Side-chain choices in a minibinder against a RiboL-PSP-HEPN protein

An arginine near the target's C-terminus stands out at this site: the starting binder meets it with two acidic side chains and two methionines. The target is a RiboL-PSP-HEPN domain-containing protein from Candidatus Berkelbacteria, and the binder is a helical, 84-residue miniprotein.

Target sequence: MSKRNKETIEQKIVIGFFRGIWWLITLPFKGLRRKKQLNLEDKKYIILKRQEIESYLKSENHLELRHAVFEADKLVDFVLKKRNYHGETFADRLRSAEKFTTPAVYNNIWQAHKVRNQIAHEDNAAISNQTLKNAINLFLVCLRSI

Starting binder: SNDEKDAALIKKLLEKGIAEGSKAVENGQATDLMIMQLEMYADFLQDLLDDNGPEPELEKVLAQAREMIEQLKAGVAKQEAAAA

Predicted complex (target, then binder):
């Protein structure tokens, strides 16, 4: 191994070590106002389920898009539950999460949840595929932030 | 082991997402969804490395993913400025 390659490897190890220490030092400050951490199995479930839901964004099949809206709503609620946000309903849990999220994320999730409620209460022939796609996108882009 | 299978899965997803991200930046089609996807994959891989110790091939992919995330963020910002 060349001297330059050895130095590069050592620099990467040192940089990674200081990044890890920095993260550990900042954990107490994050704990004062931070969300409960998700375990590895929940993160895997979220990753795989999101990938499944995302695959519907290219569809022009109204029923597939409607299904994906319901699944995205359930996935957001799964995250809310795993973060231990208190409440008996999606709406209650989302209200509990408000102070741990940005106003943009909070409002985007509400907007998407309203679309999901419209599907549940109305003939979905009045709701466009684009509206469904927008709701799915709003749910998915906010998953990491809640 | 389950961690070895999970590492193989997340590595494949990262590599695919990096390739798609590179094309999206080139084509001016970077999206917030791509950014969030790669960030979730990177978080998962970081957790595996934290639990199982360093692995040079996985650390290389993680570094590539974090670089691509920054390129995608810059791409979205450039695209939004051009649209304004």

The structures and binding effects described here, however plausible, are computed predictions, not measurements.

That arginine, Arg144, shares a helical target surface with basic Lys43, Lys44 and Arg50 and nonpolar Leu40, Ile46, Ile47, Leu140 and Val141. Binder helix 2 makes most of the contacts. Each round is compared with the parent sequence, meaning the best design so far.

Round 1. The predicted binding outlook for p.Tyr41Gln is positive. The binder's tyrosine rests against target Ile47, which glutamine only grazes, while binder Leu9 gains contact with target Leu48. The smaller side chain may let the helices settle differently. The replacement is kept.

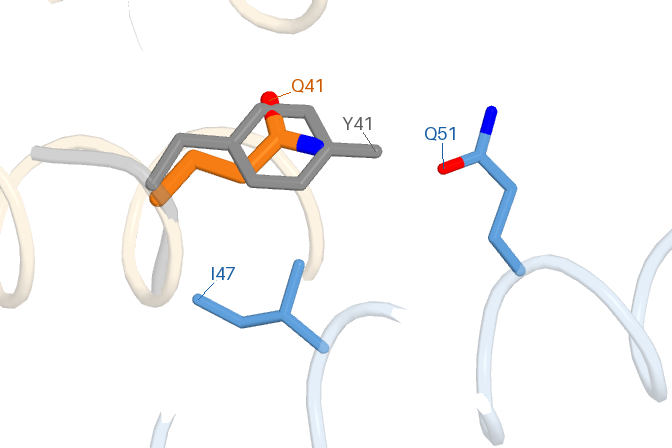
Replacement p.Tyr41Gln beside target Ile47 and Gln51, with the old side chain gray, the new orange and target residues blue. These views use one predicted model apiece and draw its polar contacts as dashes; some don't hold up in repeat predictions, and the text doesn't count them.

Round 2. Should p.Met40Leu be adopted, the target is expected to be held about equally tightly. Methionine reaches target Ile46, Ile47, Arg50 and Arg144, whereas branched leucine retains only Arg144. Binder Gln41 now leans on Ile47, perhaps compensating. The parent sequence stays.

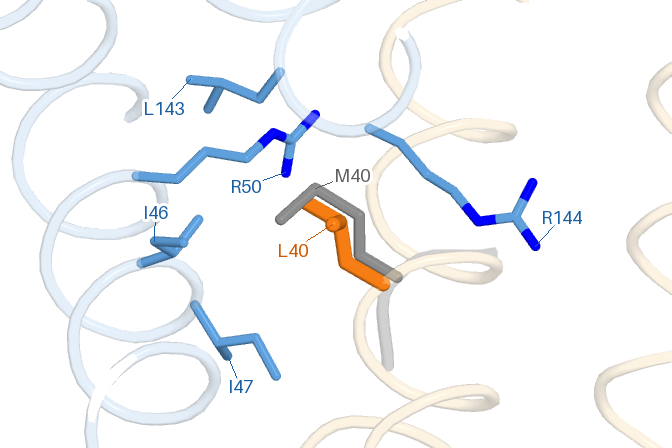
Replacement p.Met40Leu among target Ile46, Ile47, Arg50 and Arg144.

Round 3. The combination p.Asp3Lys/p.Met36Leu/p.Asp43Trp is predicted to be strongly unfavorable for binding, and is dropped. No reliable complex emerges, so its contacts are unknown. In the parent sequence, Met36 covers target Val141 and Arg144, and Asp43 pairs with Arg144. Disturbing both is a plausible cause.

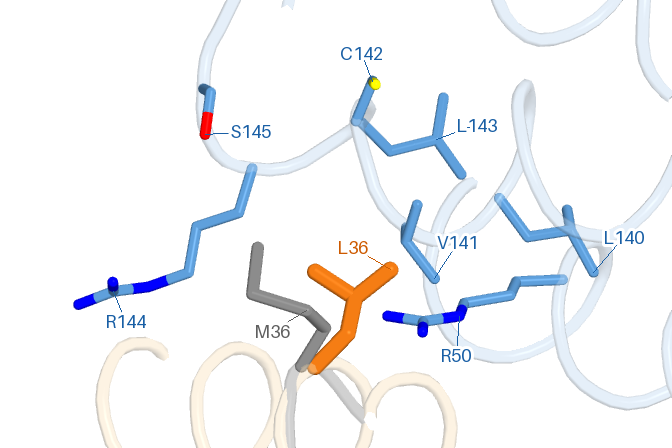
Replacement p.Met36Leu, overlaid on the parent pose, near target Val141 and Arg144.

Round 4. Consider p.Gln37Asp, which greatly improves modelled binding. Simple contact with target Arg50 becomes a salt bridge, a pairing of opposite charges. This apparently outweighs both repulsion from nearby target Glu54 and the loss of binder Leu33's backbone hydrogen bond to Arg50. The replacement is carried forward.

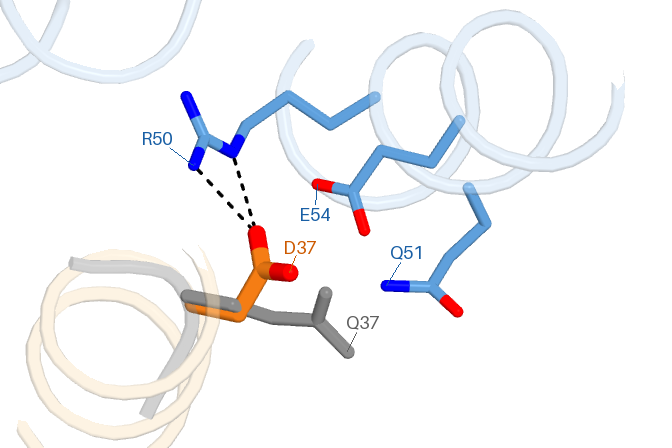
Replacement p.Gln37Asp with target Arg50, Gln51 and Glu54.

Round 5. Given p.Ile10Val/p.Met40Glu/p.Asp51Lys, predicted binding rises. Binder Met40 touches target Arg50 and Arg144; glutamate instead lies along Ile46 and Ile47 and forms a salt bridge with Arg144. Binder Asp43 switches from Arg144 to target Lys43, while binder Val10 and Lys51 scarcely reach the target. All three replacements are kept, though none can be credited alone.

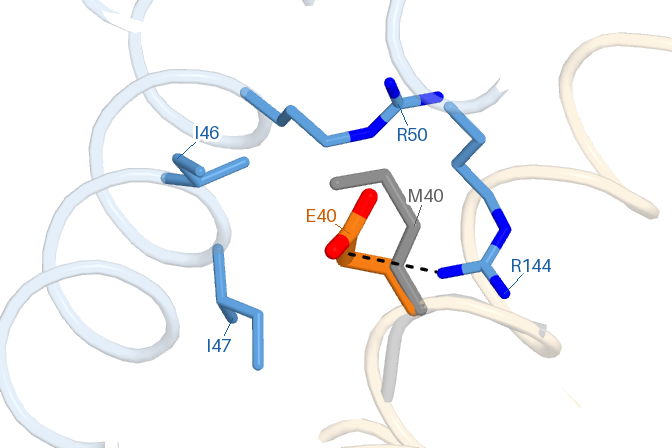
Replacement p.Met40Glu near target Ile46, Ile47 and Arg144, with the old binder overlaid on the new pose.

Round 6. For p.Asp37Tyr/p.Glu40Arg/p.Glu80Tyr, the computed binding outlook is strongly negative. The binder cannot be placed with confidence. Removing the acidic partners of target Arg50 and Arg144, while adding positive charge beside them, probably explains this. The set is discarded.

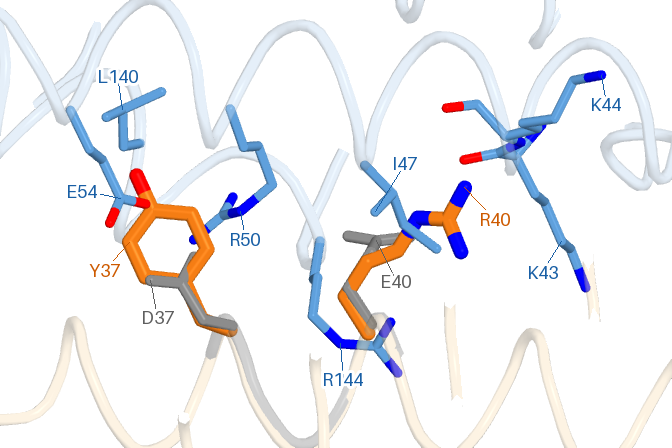
Replacements p.Asp37Tyr/p.Glu40Arg, overlaid on the parent pose, near target Arg50 and Arg144.

Round 7. Should p.Met36Ser/p.Glu40Met/p.Pro54Gly be adopted, the predicted grip stays about the same. Serine trades packing on target Val141 and Arg144 for hydrogen bonds. Methionine gives up the Arg144 salt bridge but nestles against target Ile46, Arg50, Leu143 and Arg144, and binder Asp43 returns to Arg144. Binder position 54 lies in a loop without steady contact. Nothing is kept.

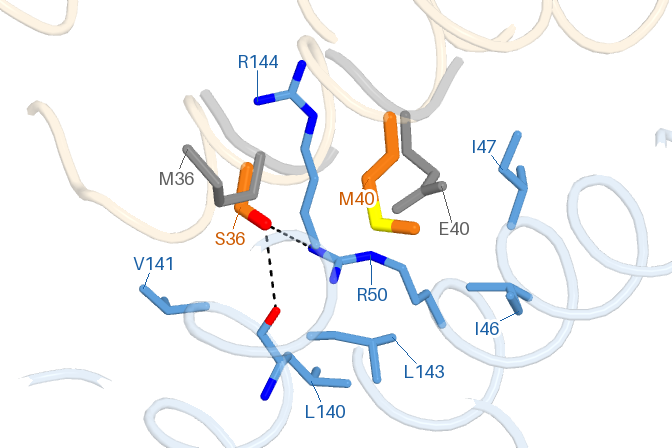
Replacements p.Met36Ser/p.Glu40Met with target Ile46, Arg50, Leu140 and Arg144.

Round 8. Alone, p.Met36Ser is neutral for modelled binding. Serine hydrogen-bonds to target Arg50 and the Leu140 backbone, and binder Glu40 gains a salt bridge with Arg50. These polar contacts seem to repay the lost methionine packing. The parent sequence stands.

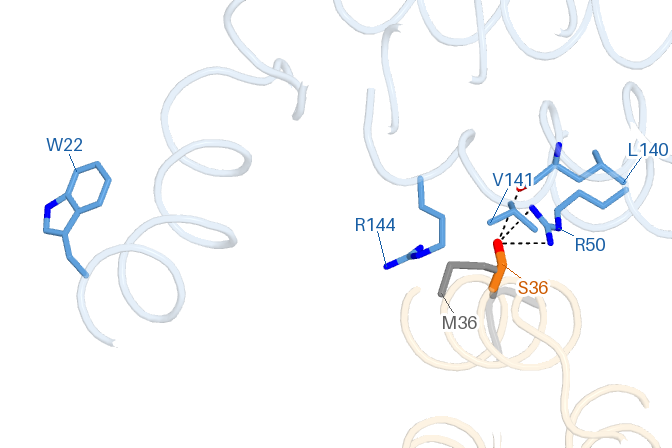
Replacement p.Met36Ser beside target Arg50, Leu140 and Val141.

Round 9. Consider p.Val10Ala, which hardly moves predicted binding. Valine only brushes target Ile47 and alanine makes no lasting contact, suggesting that this helix 1 position contributes little. Valine stays.

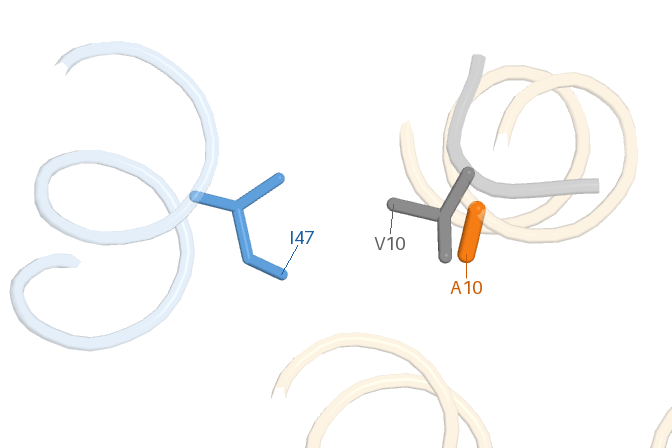
Replacement p.Val10Ala with target Ile47.

Round 10. Given p.Asp37Ser/p.Leu48Pro/p.Glu80Met, computed binding drops sharply. Serine exchanges the salt bridge with target Arg50 for a hydrogen bond to target Gln51. Proline loses leucine's contact with target Leu40 and may distort binder helix 2. Either could be responsible, and the set is rejected.

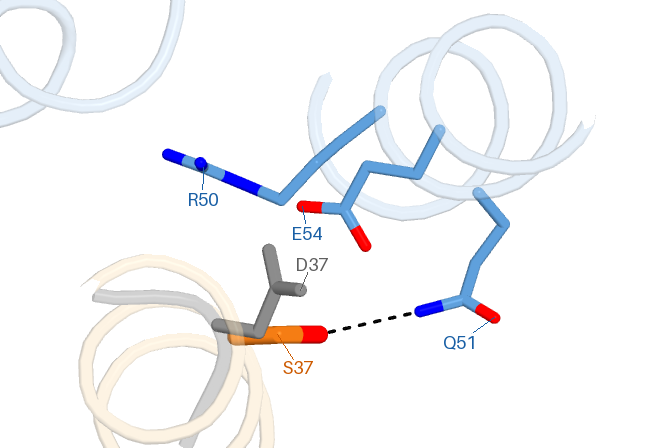
Replacement p.Asp37Ser with target Arg50, Gln51 and Glu54.

Round 11. The predicted binding outlook for p.Glu40Gln is negative. Similar in shape but uncharged, glutamine hydrogen-bonds to target Arg50 and leaves Ile46, Ile47 and Arg144. Since methionine is tolerated in round 7, this position may need either a charge pair or nonpolar packing, and glutamine supplies neither well. Glutamate stays.

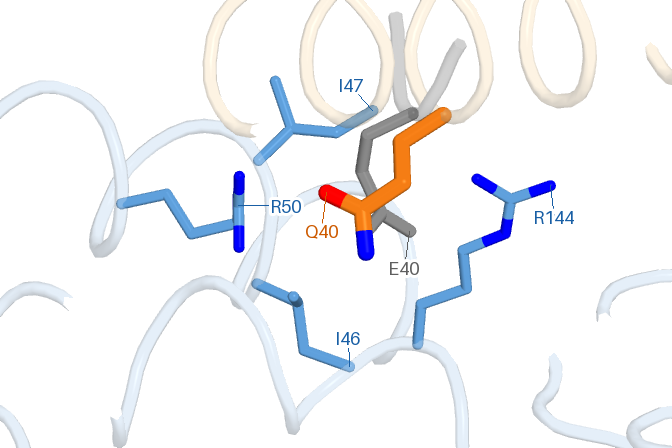
Replacement p.Glu40Gln among target Ile46, Ile47, Arg50 and Arg144.

Round 12. Should p.Leu13Phe/p.Leu33Phe/p.Phe44Arg be adopted, the target is expected to be held far more weakly. No dependable pose is found. The parent's Phe44 lies against target Leu40, Lys43, Lys44 and Ile47, where arginine would face like charges. The new phenylalanines may also crowd the interface. None is kept.

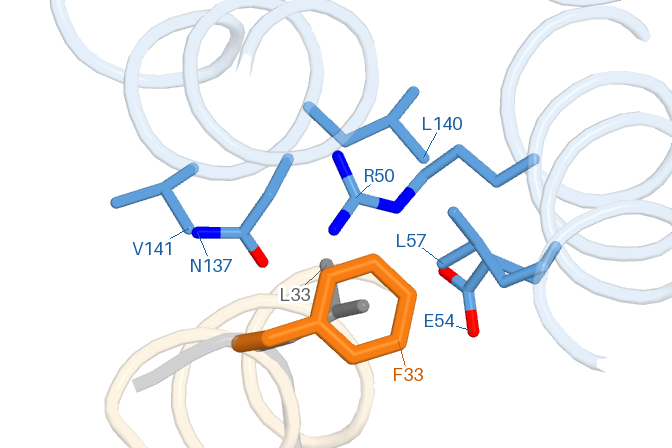
Replacement p.Leu33Phe, overlaid on the parent pose, near target Glu54, Leu140 and Val141.

Round 13. The reversion p.Gln41Tyr is predicted to be neutral for binding. Both side chains contact target Ile47, and tyrosine adds a hydrogen bond to target Gln51 while nearby salt bridges rearrange. Glutamine's advantage in round 1 thus seems to depend on its neighbors. The parent sequence is retained.

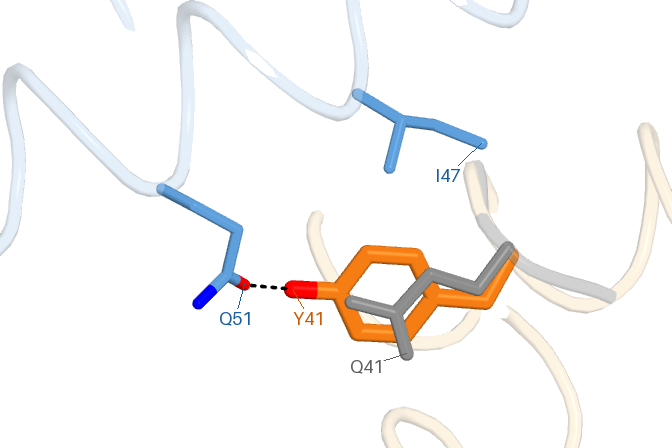
Replacement p.Gln41Tyr beside target Ile47 and Gln51.

Round 14. Consider p.Leu33Trp/p.Glu39Tyr/p.Glu80Gln, which severely impairs modelled binding. Tryptophan abandons target Leu140 and Val141 for Leu57. Tyrosine still touches target Arg144 but cannot pair with its charge, and binder Glu40 loses its bridge there too. Both poorer fit and lost charge pairing may matter. The set is dropped.

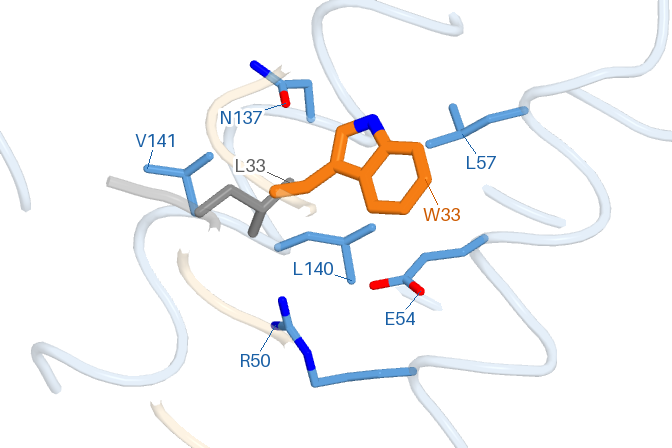
Replacement p.Leu33Trp with target Glu54, Leu57, Leu140 and Val141.

Round 15. Given p.Asp32Gln/p.Met36Arg/p.Glu80Asp, predicted binding stays level. Glutamine preserves contact with target Val141. Arginine covers target Val141 and Arg144 as methionine does and hydrogen-bonds to the Val141 backbone, perhaps offsetting its positive charge. The parent sequence is unchanged.

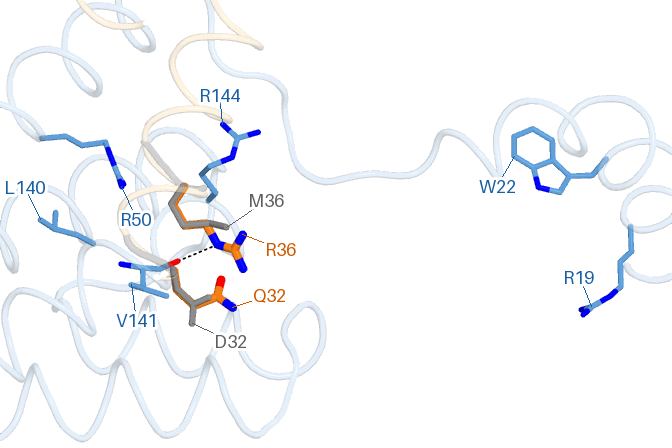
Replacements p.Asp32Gln/p.Met36Arg near target Val141 and Arg144.

Round 16. For p.Leu9Ser/p.Asp37Ala/p.Gln41Tyr, the computed binding outlook is strongly negative, with no trustworthy pose. Tyrosine alone is neutral in round 13, so suspicion falls on losing the partner of target Arg50, although serine in binder helix 1 may contribute. The set is discarded.

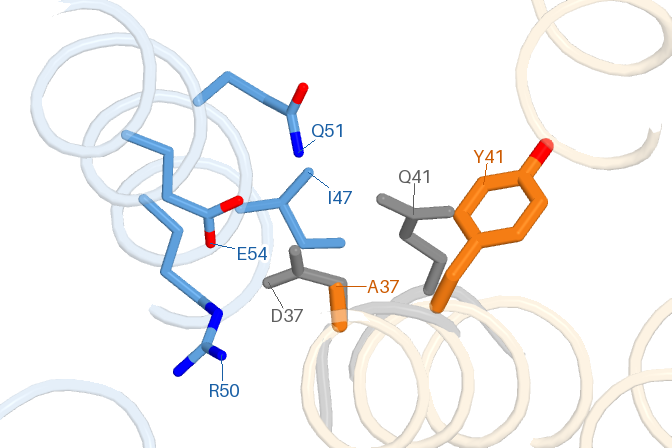
Replacements p.Asp37Ala/p.Gln41Tyr, overlaid on the parent pose, near target Ile47 and Arg50.

Round 17. Should p.Asp43Glu be adopted, the target is predicted to be held about as tightly. Aspartate pairs with target Lys43, while the longer glutamate bridges both Lys43 and Arg144. The contacts do not explain why this brings no gain. Aspartate stays.

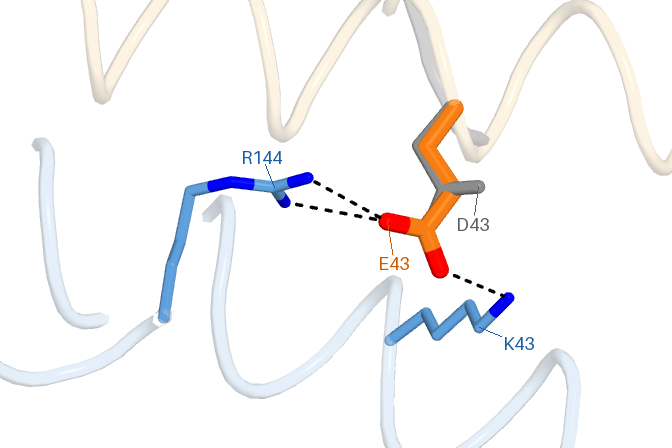
Replacement p.Asp43Glu with target Lys43 and Arg144.

The best design overall comes from round 5 and carries p.Ile10Val/p.Gln37Asp/p.Met40Glu/p.Tyr41Gln/p.Asp51Lys. Its interface is confidently modelled, and its predicted binding ranks far above the start.

Final binder: SNDEKDAALVKKLLEKGIAEGSKAVENGQATDLMIMDLEEQADFLQDLLDKNGPEPELEKVLAQAREMIEQLKAGVAKQEAAAA

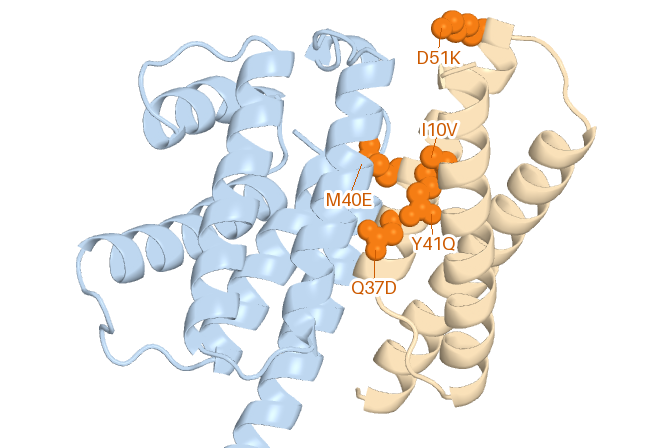
The final complex, with the target pale blue, the binder pale orange and side chains differing from the start as orange spheres.

The predictions favor an acidic helix 2 with nonpolar contacts at both ends. Binder Asp37, facing target Arg50, has the clearest individual support. Binder Glu39 and Glu40 pair with target Arg144, although methionine can also serve at position 40. Binder Asp43 and Asp47 meet target Lys43, and Asp6 from helix 1 meets Lys44. For packing, the models favor leucine at binder position 33, against target Leu140 and Val141, and phenylalanine at 44, against target Leu40 and Ile47. Binder positions 10, 36 and 41 allow some variety, and 43 accepts either acid.

The predictions disfavor glutamine at binder position 40. On the less direct evidence of combined replacements, they also disfavor stripping away the acids facing the two arginines, bulky aromatics at 33, positive charge at 40 or 44, and proline within helix 2.